# Design review: an antibody Fv against a cold shock domain-containing protein

The target was a cold shock domain-containing protein from the Rhizobium/Agrobacterium group.

Target sequence: MAQGKVKWFDVNRKYGFIKPDDGGPDVFVHLSEVMKAKLPHLRPGVSIAYTLEIEDGKRSAKELSPATMSVDPKSPAQIMKEPPNDFADEFEQEWGLRQA

Starting Fv, with VH and VL each numbered sequentially: VH: QVQLVQSGAEVKKPGASVKVSCKASGYTFTNHPISWVRQAPGQGIEWMGWIYAKFDITNYAQKVQGRVTMTTDRSTSTAYMDLRSLRSDDTAVYYCARLENYDVYGFYFWLGMDVWGQGTTVTVSS VL: DVVMTQSPLSLPVTLGQPASISCRSSQSLLDYFGNNALNWFQQRPGQSPRRLIYKASNRSSGVPDRFSGSGSGTDFTLKISRVEAEDVGFYYCMQNNAPQDTFGGGTKVEIK

In silico complex, binder last:
């Protein structure tokens, strides 16, 4: 089980890259693996554990899981327990998504 | 009303294929994955996979990997499950179910199967 | 795969009495959000399954309040406070924390 930090991820392109903690080459990750792992997001800098797969010299991440243990109790997970009528606006306020 | 309506019963011989349809109504079809499960006579429920039409992503159960294909037709809001190389132990009632989830700015929240189809009996016998 | 073990397999109950069904998972069902990714389904004779409980303890819309779910991590319980005739059938737990969704083996609830 390898570990790294998300370098970037683009939902519209359906992929991104992980920077391995041990300093190796960037590792490709596809949206399908994020959804199979039931992960909420892959923001840059998030620590992630994965199985490294090498196929025809291409390095990709499979079997993703969070590398750190828990989400803050005031996280989107807590908000989603009781989704509000205006969830999108409340979610943006809590996570500051409207700011650069 | 959210509703899933499945195709009718099928009788097949070993080695054939079956394609079960699941027509969704009452919600935006692409917003929620469709899960497929089956239940052999007198047995429990076995998960077969899901398909998420929004992204064209599938996740198949390991036991049926290689024999199953799940597809959708967005224009008719219909999901399909195609099971090939049928064996007698594939005899079961096949269900589709809507996988309840929320997608807010790329944050995906999965809650489980909230709406179920009526079931499709597939009998595989010589 | 996450193994889901239900007990008992058969649960004869007297009308108006409580019923309790146990579900144990081979792995913790706490997800990234700190929620338990455990569902309970009811399947009445000849019918499709119906979701009763999601996130271990949240009742689905339209489910009577005599149904309650509890537990965390690996040990979960579905309780029916006063069994009614319409509660006859099979009950299944299911986890959706892992990439492969898995069901418990089921519990048959029957009167007497």
């Amino acid at each position: 089980m390898a570990q790294g930090k998300v370098k970037w991820f683009d939902v519209n392109r359906k992929y991104g890259f992980i920077k391995p903690d041990d300093g190796g080459p960037d590792v490709f990750v596809h949206l399908s693996e994020v959804m199979k792992a039931k992960l909420p997001h892959l923001r840059p800098g998030v620590s992630i554990a994965y199985t490294l797969e090498i196929e025809d010299g291409k390095r990709s991440a499979k079997e993703l899981s969070p590398a750190t243990m828990s989400v803050d109790p005031k996280s989107p997970a807590q908000i989603m327990k009781e989704p509000p009528n205006d969830f999108a606006d409340e979610f943006e306020q809590e996570w500051g998504l409207r700011q650069a | 009303q959210v509703q899933l309506v499945q195709s009718g019963a099928e009788v097949k011989k070993p080695g054939a294929s079956v394609k079960v349809s699941c027509k969704a109504s009452g919600y935006t079809f692409t917003n929620h994955p469709i899960s497929w499960v089956r239940q052999a006579p007198g047995q429990g429920i076995e998960w077969m996979g899901w398909i998420y039409a929004k992204f064209d992503i599938t996740n198949y159960a390991q036991k049926v990997q290689g024999r199953v294909t799940m597809t959708t037709d967005r224009s008719t809001s219909t999901a399909y499950m195609d099971l090939r190389s049928l064996r007698s132990d594939d005899t079961a009632v096949y269900y589709c179910a809507r996988l309840e989830n929320y997608d807010v700015y790329g944050f995906y929240f999965w809650l489980g199967m909230d709406v179920w189809g009526q079931g499709t009996t597939v009998t595989v016998s010589s | 795969d996450v193994v889901m073990t239900q007990s008992p397999l058969s649960l004869p109950v007297t009308l108006g009495q409580p019923a309790s069904i146990s579900c144990r998972s081979s792995q913790s069902l706490l997800d990234y959000f700190g929620n338990n990714a455990l569902n309970w389904f009811q399947q009445r004779p000849g019918q499709s399954p119906r979701r009763l409980i999601y996130k271990a303890s949240n009742r689905s819309s339209g489910v009577p309040d005599r149904f309650s779910g509890s537990g965390s991590g690996t040990d979960f319980t579905l309780k029916i406070s006063r069994v009614e005739a319409e509660d006859v059938g099979f009950y299944y737990c299911m986890q959706n924390n892992a990439p492969q969704d898995t069901f418990g083996g089921g519990t048959k609830v029957e009167i007497k």

Every structure and binding effect described here was predicted by computation, not measured.

## VH Phe55→Val, Ile57→Thr and Phe109→Leu

VH Phe55 rested against the target's Val11, Leu31 and Met35, with a backbone hydrogen bond to Lys14. VH Ile57 touched target Leu31 and Ser32, while VH Phe109 had no consistent partner. Replacing all three made the modelled interaction much weaker, and the starting design remained the incumbent.

The variant could not be placed reliably on the target. Smaller side chains at VH 55 and 57 probably covered the hydrophobic patch less well, though no replacement was isolated.

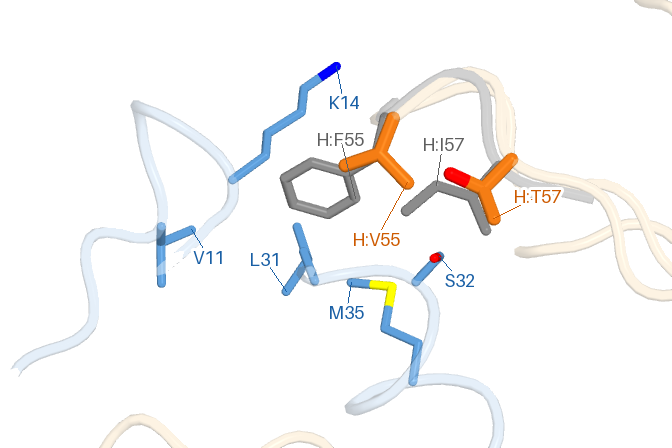
VH Phe55→Val and Ile57→Thr laid onto the earlier pose near target Val11, Leu31 and Met35, with old side chains gray, new ones orange and target residues blue. In every panel, a dashed line is a polar contact in that particular model; the text goes by what most predictions agree on, which may be fewer bonds.

## VH Phe109→Trp

VH Phe109, in CDR-H3, made no lasting target contact. With tryptophan there, the modelled interaction was about as strong, and the incumbent stayed. The larger ring found no regular partner either, which may explain the indifference.

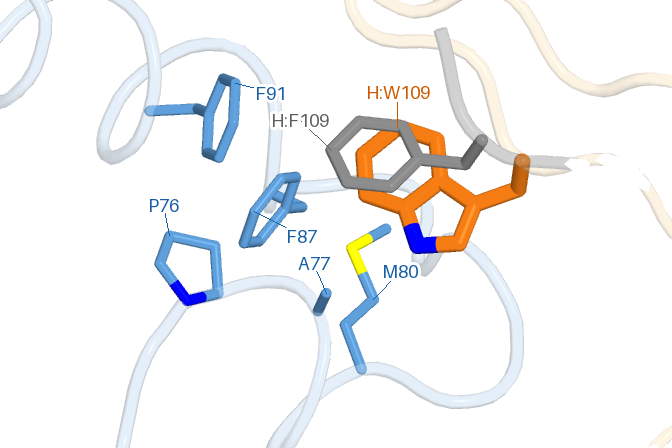
VH Phe109→Trp with target Pro76, Met80, Phe87 and Phe91.

## VH Tyr52→Phe

VH Tyr52, in CDR-H2, lay against target Met35. Removing its hydroxyl left the modelled interaction essentially unchanged, and the replacement was not kept. The pose shifted and VH Phe107 reached target Arg43, but the new ring still met Met35, suggesting that this contact did not need the hydroxyl.

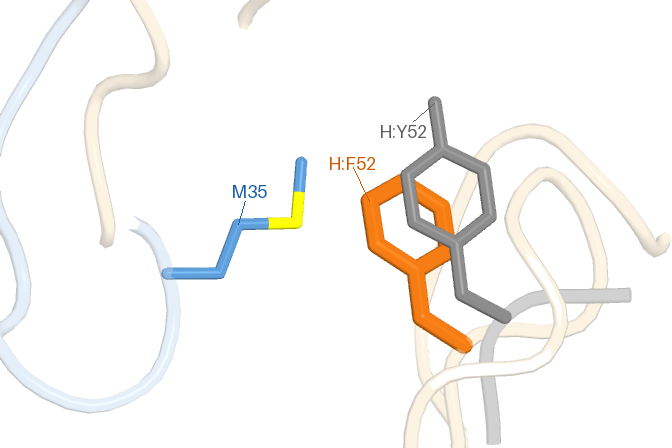
VH Tyr52→Phe beside target Met35.

## VH Gly106→Gln

VH Gly106, in CDR-H3, only grazed target Pro40 and His41. Glutamine strengthened the modelled interaction, and this variant became the incumbent.

The new side chain had no persistent contact, so direct contacts did not explain the gain. In a shifted pose, VH Phe109 met target Lys38, while VH Trp110 lost that residue and VH Phe107 lost target His41. Replacing a flexible glycine may have changed the loop's preferred shape.

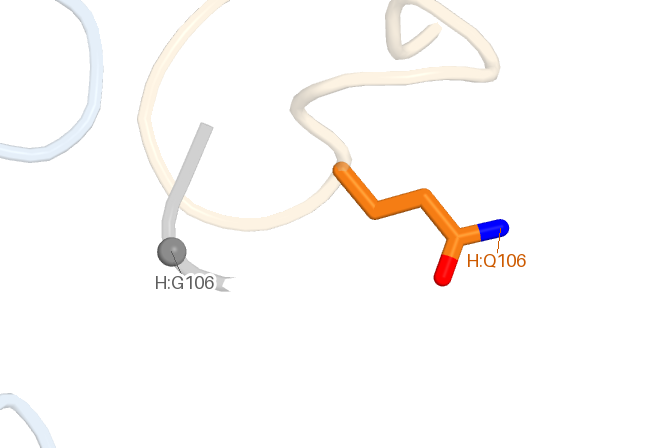
VH Gly106→Gln, with the old binder laid onto the new pose and no target residue close enough to draw.

## VH Tyr105→Arg, Phe107→Tyr and Tyr108→Leu

In the incumbent's pose, VH Tyr105 had no regular partner and VH Phe107 brushed target Met35. VH Tyr108 contacted target Val11, Leu31, Val34, Pro40 and His41, hydrogen bonding to the last. The modelled interaction grew stronger, and all three replacements were carried forward.

The pose moved again. VH Tyr107 met target Val11, and VH Leu108 settled against target Leu31, Met35 and Pro40, while VH Phe55 left Met35. VH Arg105 made no stable contact. Leucine plausibly suited that nonpolar surface, but the gain belonged to the set.

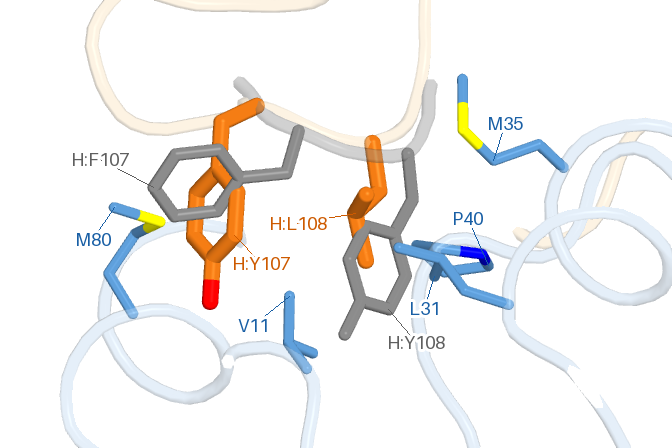
VH Tyr108→Leu and Phe107→Tyr, with the old binder laid onto the new pose, near target Val11, Leu31, Met35 and Pro40.

## VH Tyr102→Phe and Trp110→Tyr, VL Phe33→Tyr

VH Tyr102 had no consistent contact, VH Trp110 skimmed target Met35, and VL Phe33 lay on target Pro40. The modelled interaction held about level, leaving the incumbent in place.

VH Phe102 reached target Pro76, and VL Tyr33 kept Pro40. VH Tyr110 fitted against target Met35, Lys38 and Leu39 and hydrogen bonded to the Leu39 backbone. As the pose shifted, VH Ile57 and Val104 gained contacts, but VH Leu108 lost target Met35 and VH Phe109 lost Lys38. Gains and losses may have cancelled.

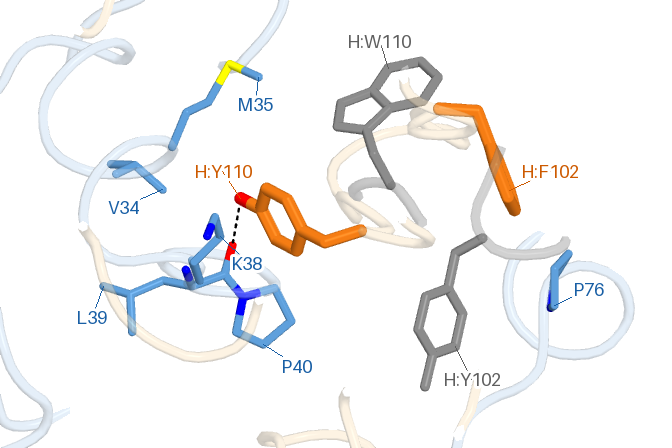
VH Trp110→Tyr and Tyr102→Phe with target Met35, Lys38, Leu39 and Pro76.

## VH Trp50→Arg, Asn59→Tyr and Gln106→Glu

VH Trp50 and Asn59 touched the target's helical Met35 and Lys36, respectively, and VH Gln106 just reached target Pro40. This combination weakened the modelled interaction and was dropped.

In the altered pose, VH Tyr59 contacted target Ser32, Met35 and Lys36, hydrogen bonding to the Ser32 and Lys36 backbones, while VH Glu106 remained marginal. VH Arg50 traded an aromatic contact with methionine for a positive charge near target Lys38. That trade may have outweighed the added hydrogen bonds.

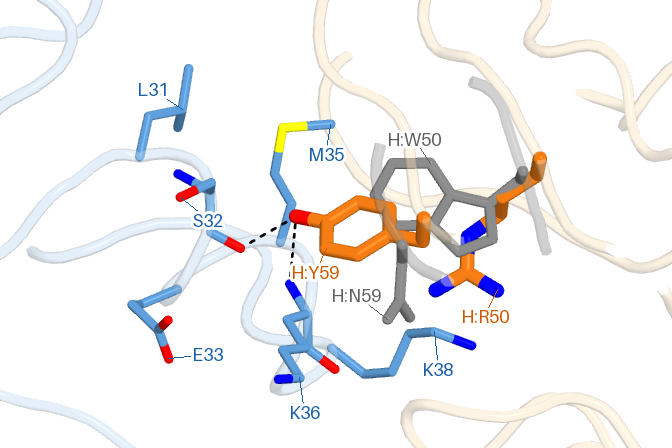
VH Asn59→Tyr and Trp50→Arg with target Ser32, Met35, Lys36 and Lys38.

## VH Phe55→Lys and Ile57→Arg, VL Ala98→Gly

VH Phe55 contacted target Val11, Lys14 and Leu31, and VH Ile57 covered target Leu31, Ser32 and Met35. Backbone hydrogen bonds joined VH Phe55 to target Lys14 and VL Ala98 to target Lys38. The modelled interaction became far weaker, so the incumbent stood.

No dependable pose emerged. Positive charges likely suited neither the hydrophobic patch nor the adjacent target Lys14, and glycine may also have loosened CDR-L3.

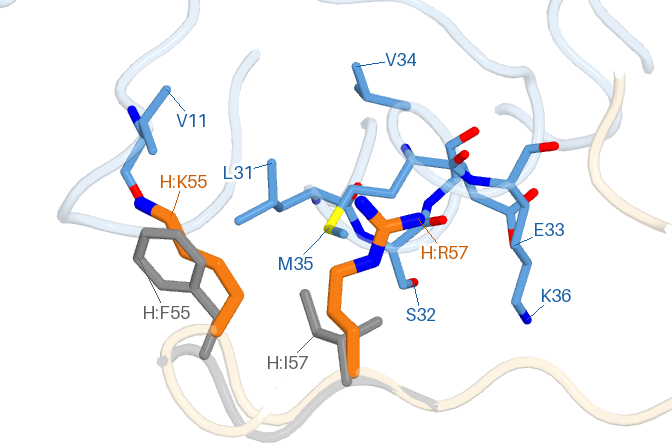
VH Phe55→Lys and Ile57→Arg laid onto the earlier pose near target Val11, Leu31, Ser32 and Met35.

## VL Phe33→Tyr

VL Phe33, in CDR-L1, sat against target Pro40. Tyrosine alone made no appreciable difference to the modelled interaction and was not retained. The pose shifted and neighbouring VL Tyr32 gained a hydrogen bond to target His41, but the Pro40 contact persisted. Either ring seemed able to cover the proline.

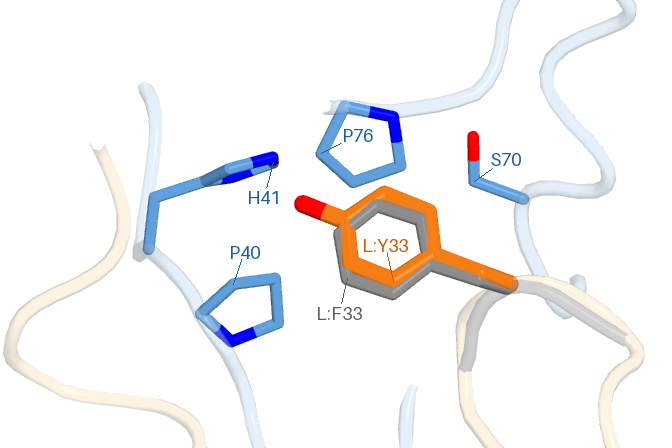
VL Phe33→Tyr, with the old binder laid onto the new pose, near target Pro40 and His41.

## VH Asp103→Gln and Trp110→Tyr, VL Ala37→Arg

Neither VH Asp103 nor VL Ala37 engaged the target consistently, and VH Trp110 only brushed target Met35. Together the replacements gave a stronger modelled interaction and a new incumbent.

VH Gln103 touched target Val11 and hydrogen bonded to Asn12. VH Tyr110 again met target Met35, Lys38 and Leu39, bonding to the Leu39 backbone, while VL Arg37 bonded to the Lys38 backbone. The shifted pose brought VH Phe55, Ile57 and Val104 onto target Met35, His30 and Met80, respectively, though VH Leu108 lost Pro40 and VH Phe109 lost Lys38.

Polar groups reaching exposed backbone and an asparagine plausibly helped. Because VH Tyr110 had made the same contacts earlier without a net gain, its companions probably mattered.

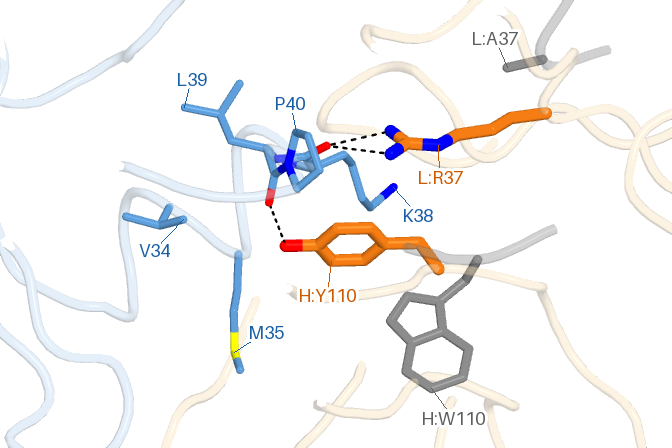
VH Trp110→Tyr and VL Ala37→Arg with target Met35, Lys38, Leu39 and Pro40.

## VH Leu108→Ile, VL Tyr32→Arg and Arg37→His

VH Leu108 touched target Met35 and shared a backbone-to-backbone hydrogen bond with Pro40. VL Tyr32 lay on that proline, and VL Arg37 bonded to the target's Lys38 backbone. The variant's modelled interaction was weaker, and it was set aside.

VH Ile108 kept the backbone bond but lost Met35, and the shorter VL His37 had no lasting contact. VL Arg32 left Pro40 for target Met69 and a salt bridge with Asp72. VH residues 105 to 107 gained contacts, while VH Gln103 lost target Val11 and Asn12. The additions apparently did not repay the losses.

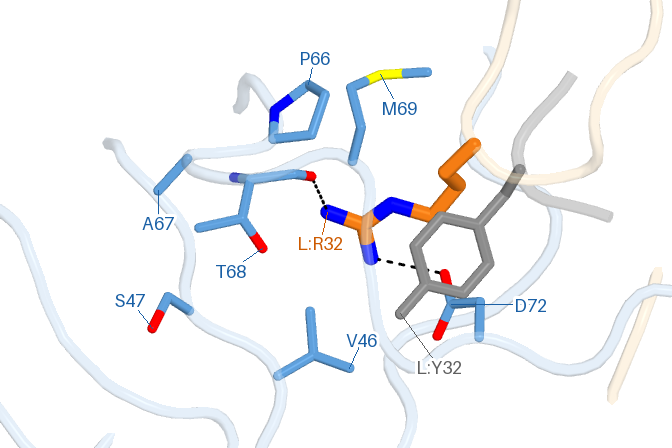
VL Tyr32→Arg with target Pro66, Met69 and Asp72.

## VH Tyr102→Phe, VL Phe33→Tyr and Pro99→Asn

VH Tyr102 lacked a regular partner, VL Phe33 contacted target Pro40, Asp72 and Lys74, and VL Pro99 touched target Lys36. The modelled interaction came out much the same, and none of the replacements was kept.

VH Phe102 reached target Pro76, and VL Asn99 still met Lys36. VL Tyr33 kept Pro40 and Asp72 while exchanging Lys74 for target Val71 and Pro73. These positions appeared tolerant, although opposing effects could not be excluded.

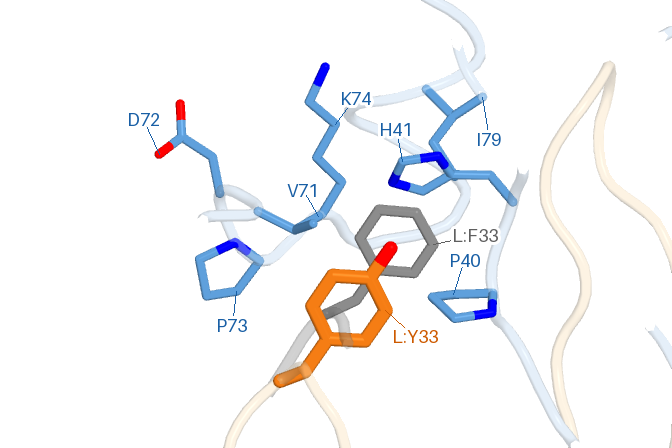
VL Phe33→Tyr with target Pro40, Val71, Asp72, Pro73 and Lys74.

## VH Tyr110→Asp

VH Tyr110 lay against target Met35, Lys38 and Leu39 and hydrogen bonded to the Leu39 backbone. This single replacement weakened the modelled interaction greatly and was discarded.

Aspartate scarcely reached Lys38 and formed no salt bridge. VH Ile57, Leu108 and Phe109 also lost contacts, although VH Arg105 and Tyr107 gained hydrogen bonds to target Met80 and Glu82, respectively. The site probably needed aromatic bulk, which a short acid could not supply even beside a lysine.

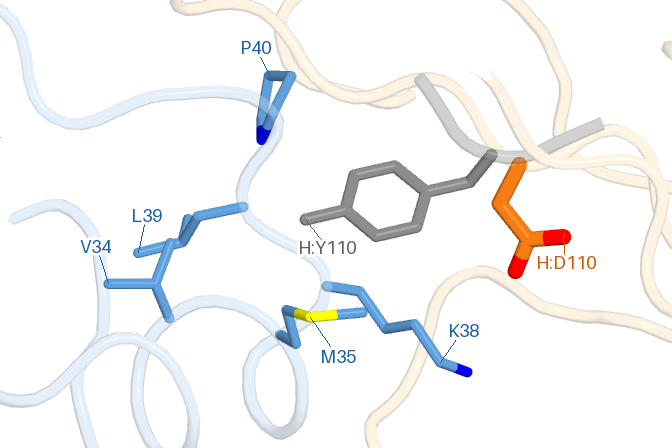
VH Tyr110→Asp with target Met35, Lys38 and Leu39.

## VL Phe33→Tyr in the updated background

In this incumbent, VL Phe33 touched target Pro40, Asp72 and Lys74. Adding the hydroxyl left the modelled interaction neither clearly stronger nor weaker, so phenylalanine stayed. Tyrosine contacted target Pro40 and Pro73, again suggesting that the hydroxyl mattered little while a ring covered Pro40.

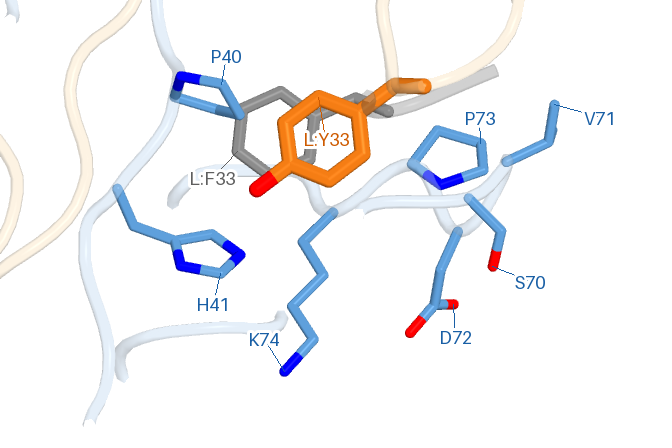
VL Phe33→Tyr with target Pro40, Asp72, Pro73 and Lys74.

## VH Gln103→Asp and Gln106→Gly, VL Phe33→Tyr

VH Gln103 touched target Val11 and bonded to Asn12. VH Gln106 by now lay against target Asp10 and Val11, hydrogen bonding to the Val11 backbone, and VL Phe33 contacted target Pro40, Asp72 and Lys74. A weaker modelled interaction followed, and the incumbent was retained.

VH Asp103 had no stable contact, and VH Gly106 only grazed target Val11, Pro40 and His41. VL Tyr33 kept just Pro40, which VH Leu108 now also lay against. Since the VL replacement alone had been neutral, losing one or both glutamines was the likely cause.

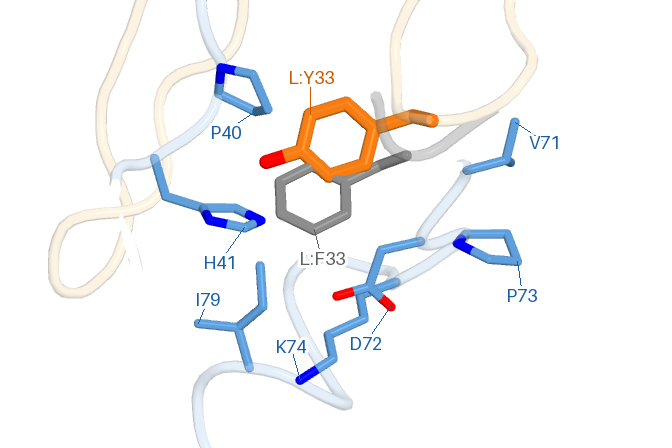
VL Phe33→Tyr with target Pro40, His41, Asp72 and Lys74.

## VH Ile57→Asn, VL Asn35→Ile and Arg37→Gln

VH Ile57 covered target His30, Leu31 and Ser32, VL Asn35 had no consistent partner, and VL Arg37 bonded to the target's Lys38 backbone. The modelled interaction got weaker, and the variant was not adopted.

VH Asn57 retained only Ser32, and neither new VL residue held a contact. VH Phe55 lost target Val11, and VH Leu108 moved from target Met35 to Pro40. Thinner hydrophobic coverage and the missing arginine bond could each have contributed.

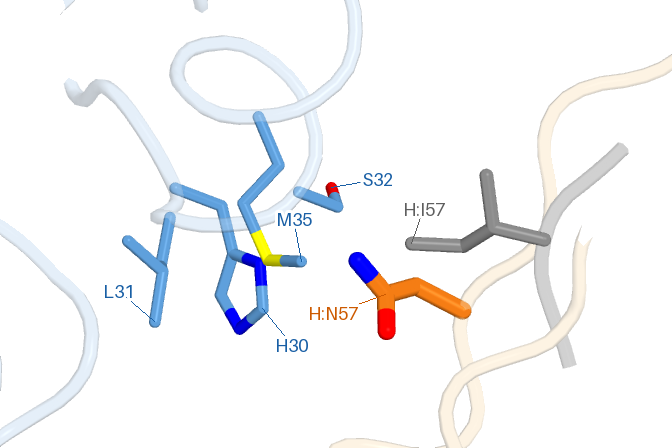
VH Ile57→Asn with target His30, Leu31, Ser32 and Met35.

## The final design and what the target wants

The best design carried VH Asp103→Gln, Tyr105→Arg, Gly106→Gln, Phe107→Tyr, Tyr108→Leu and Trp110→Tyr, with VL Ala37→Arg. Its modelled interaction was far stronger than the starting design's, and its interface was predicted with confidence.

Final sequence: VH: QVQLVQSGAEVKKPGASVKVSCKASGYTFTNHPISWVRQAPGQGIEWMGWIYAKFDITNYAQKVQGRVTMTTDRSTSTAYMDLRSLRSDDTAVYYCARLENYQVRQYLFYLGMDVWGQGTTVTVSS VL: DVVMTQSPLSLPVTLGQPASISCRSSQSLLDYFGNNRLNWFQQRPGQSPRRLIYKASNRSSGVPDRFSGSGSGTDFTLKISRVEAEDVGFYYCMQNNAPQDTFGGGTKVEIK

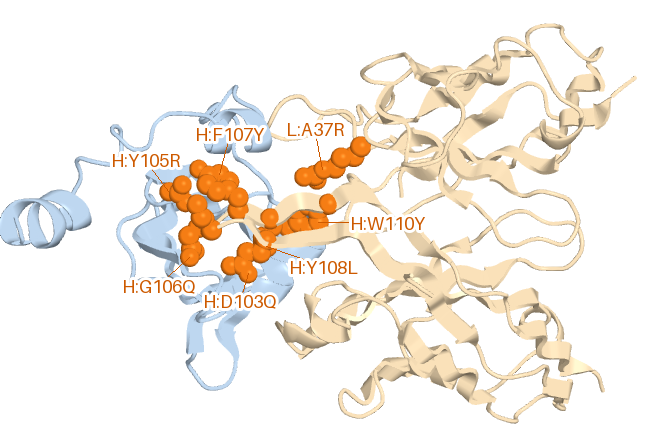
The final complex, with the target pale blue, the binder pale orange and side chains that differ from the start as orange spheres.

The predictions favored aromatic and aliphatic cover for the target's Val11, Leu31 and Met35, supplied by VH Trp50, Tyr52, Phe55, Ile57 and Leu108. They also favored engaging the target's Lys38 to Pro40 stretch. There VH Tyr110, VH Leu108 and VL Arg37 hydrogen bonded to the backbone, VL Asn96, Ala98 and Asp101 held Lys38 through hydrogen bonds and a salt bridge, and VL Tyr32 and Phe33 covered Pro40. Near target Val11 and Asn12, they favored long, neutral, polar side chains at VH 103 and 106. Phenylalanine and tyrosine appeared interchangeable at VH 52 and VL 33.

The clearest single change to avoid was a short acid at VH 110. On the less certain evidence of combined replacements, the predictions also disfavored smaller, polar or charged residues at VH 55 and 57, a positive charge at VH 50 beside target Lys38, and shorter substitutes for VL Arg37.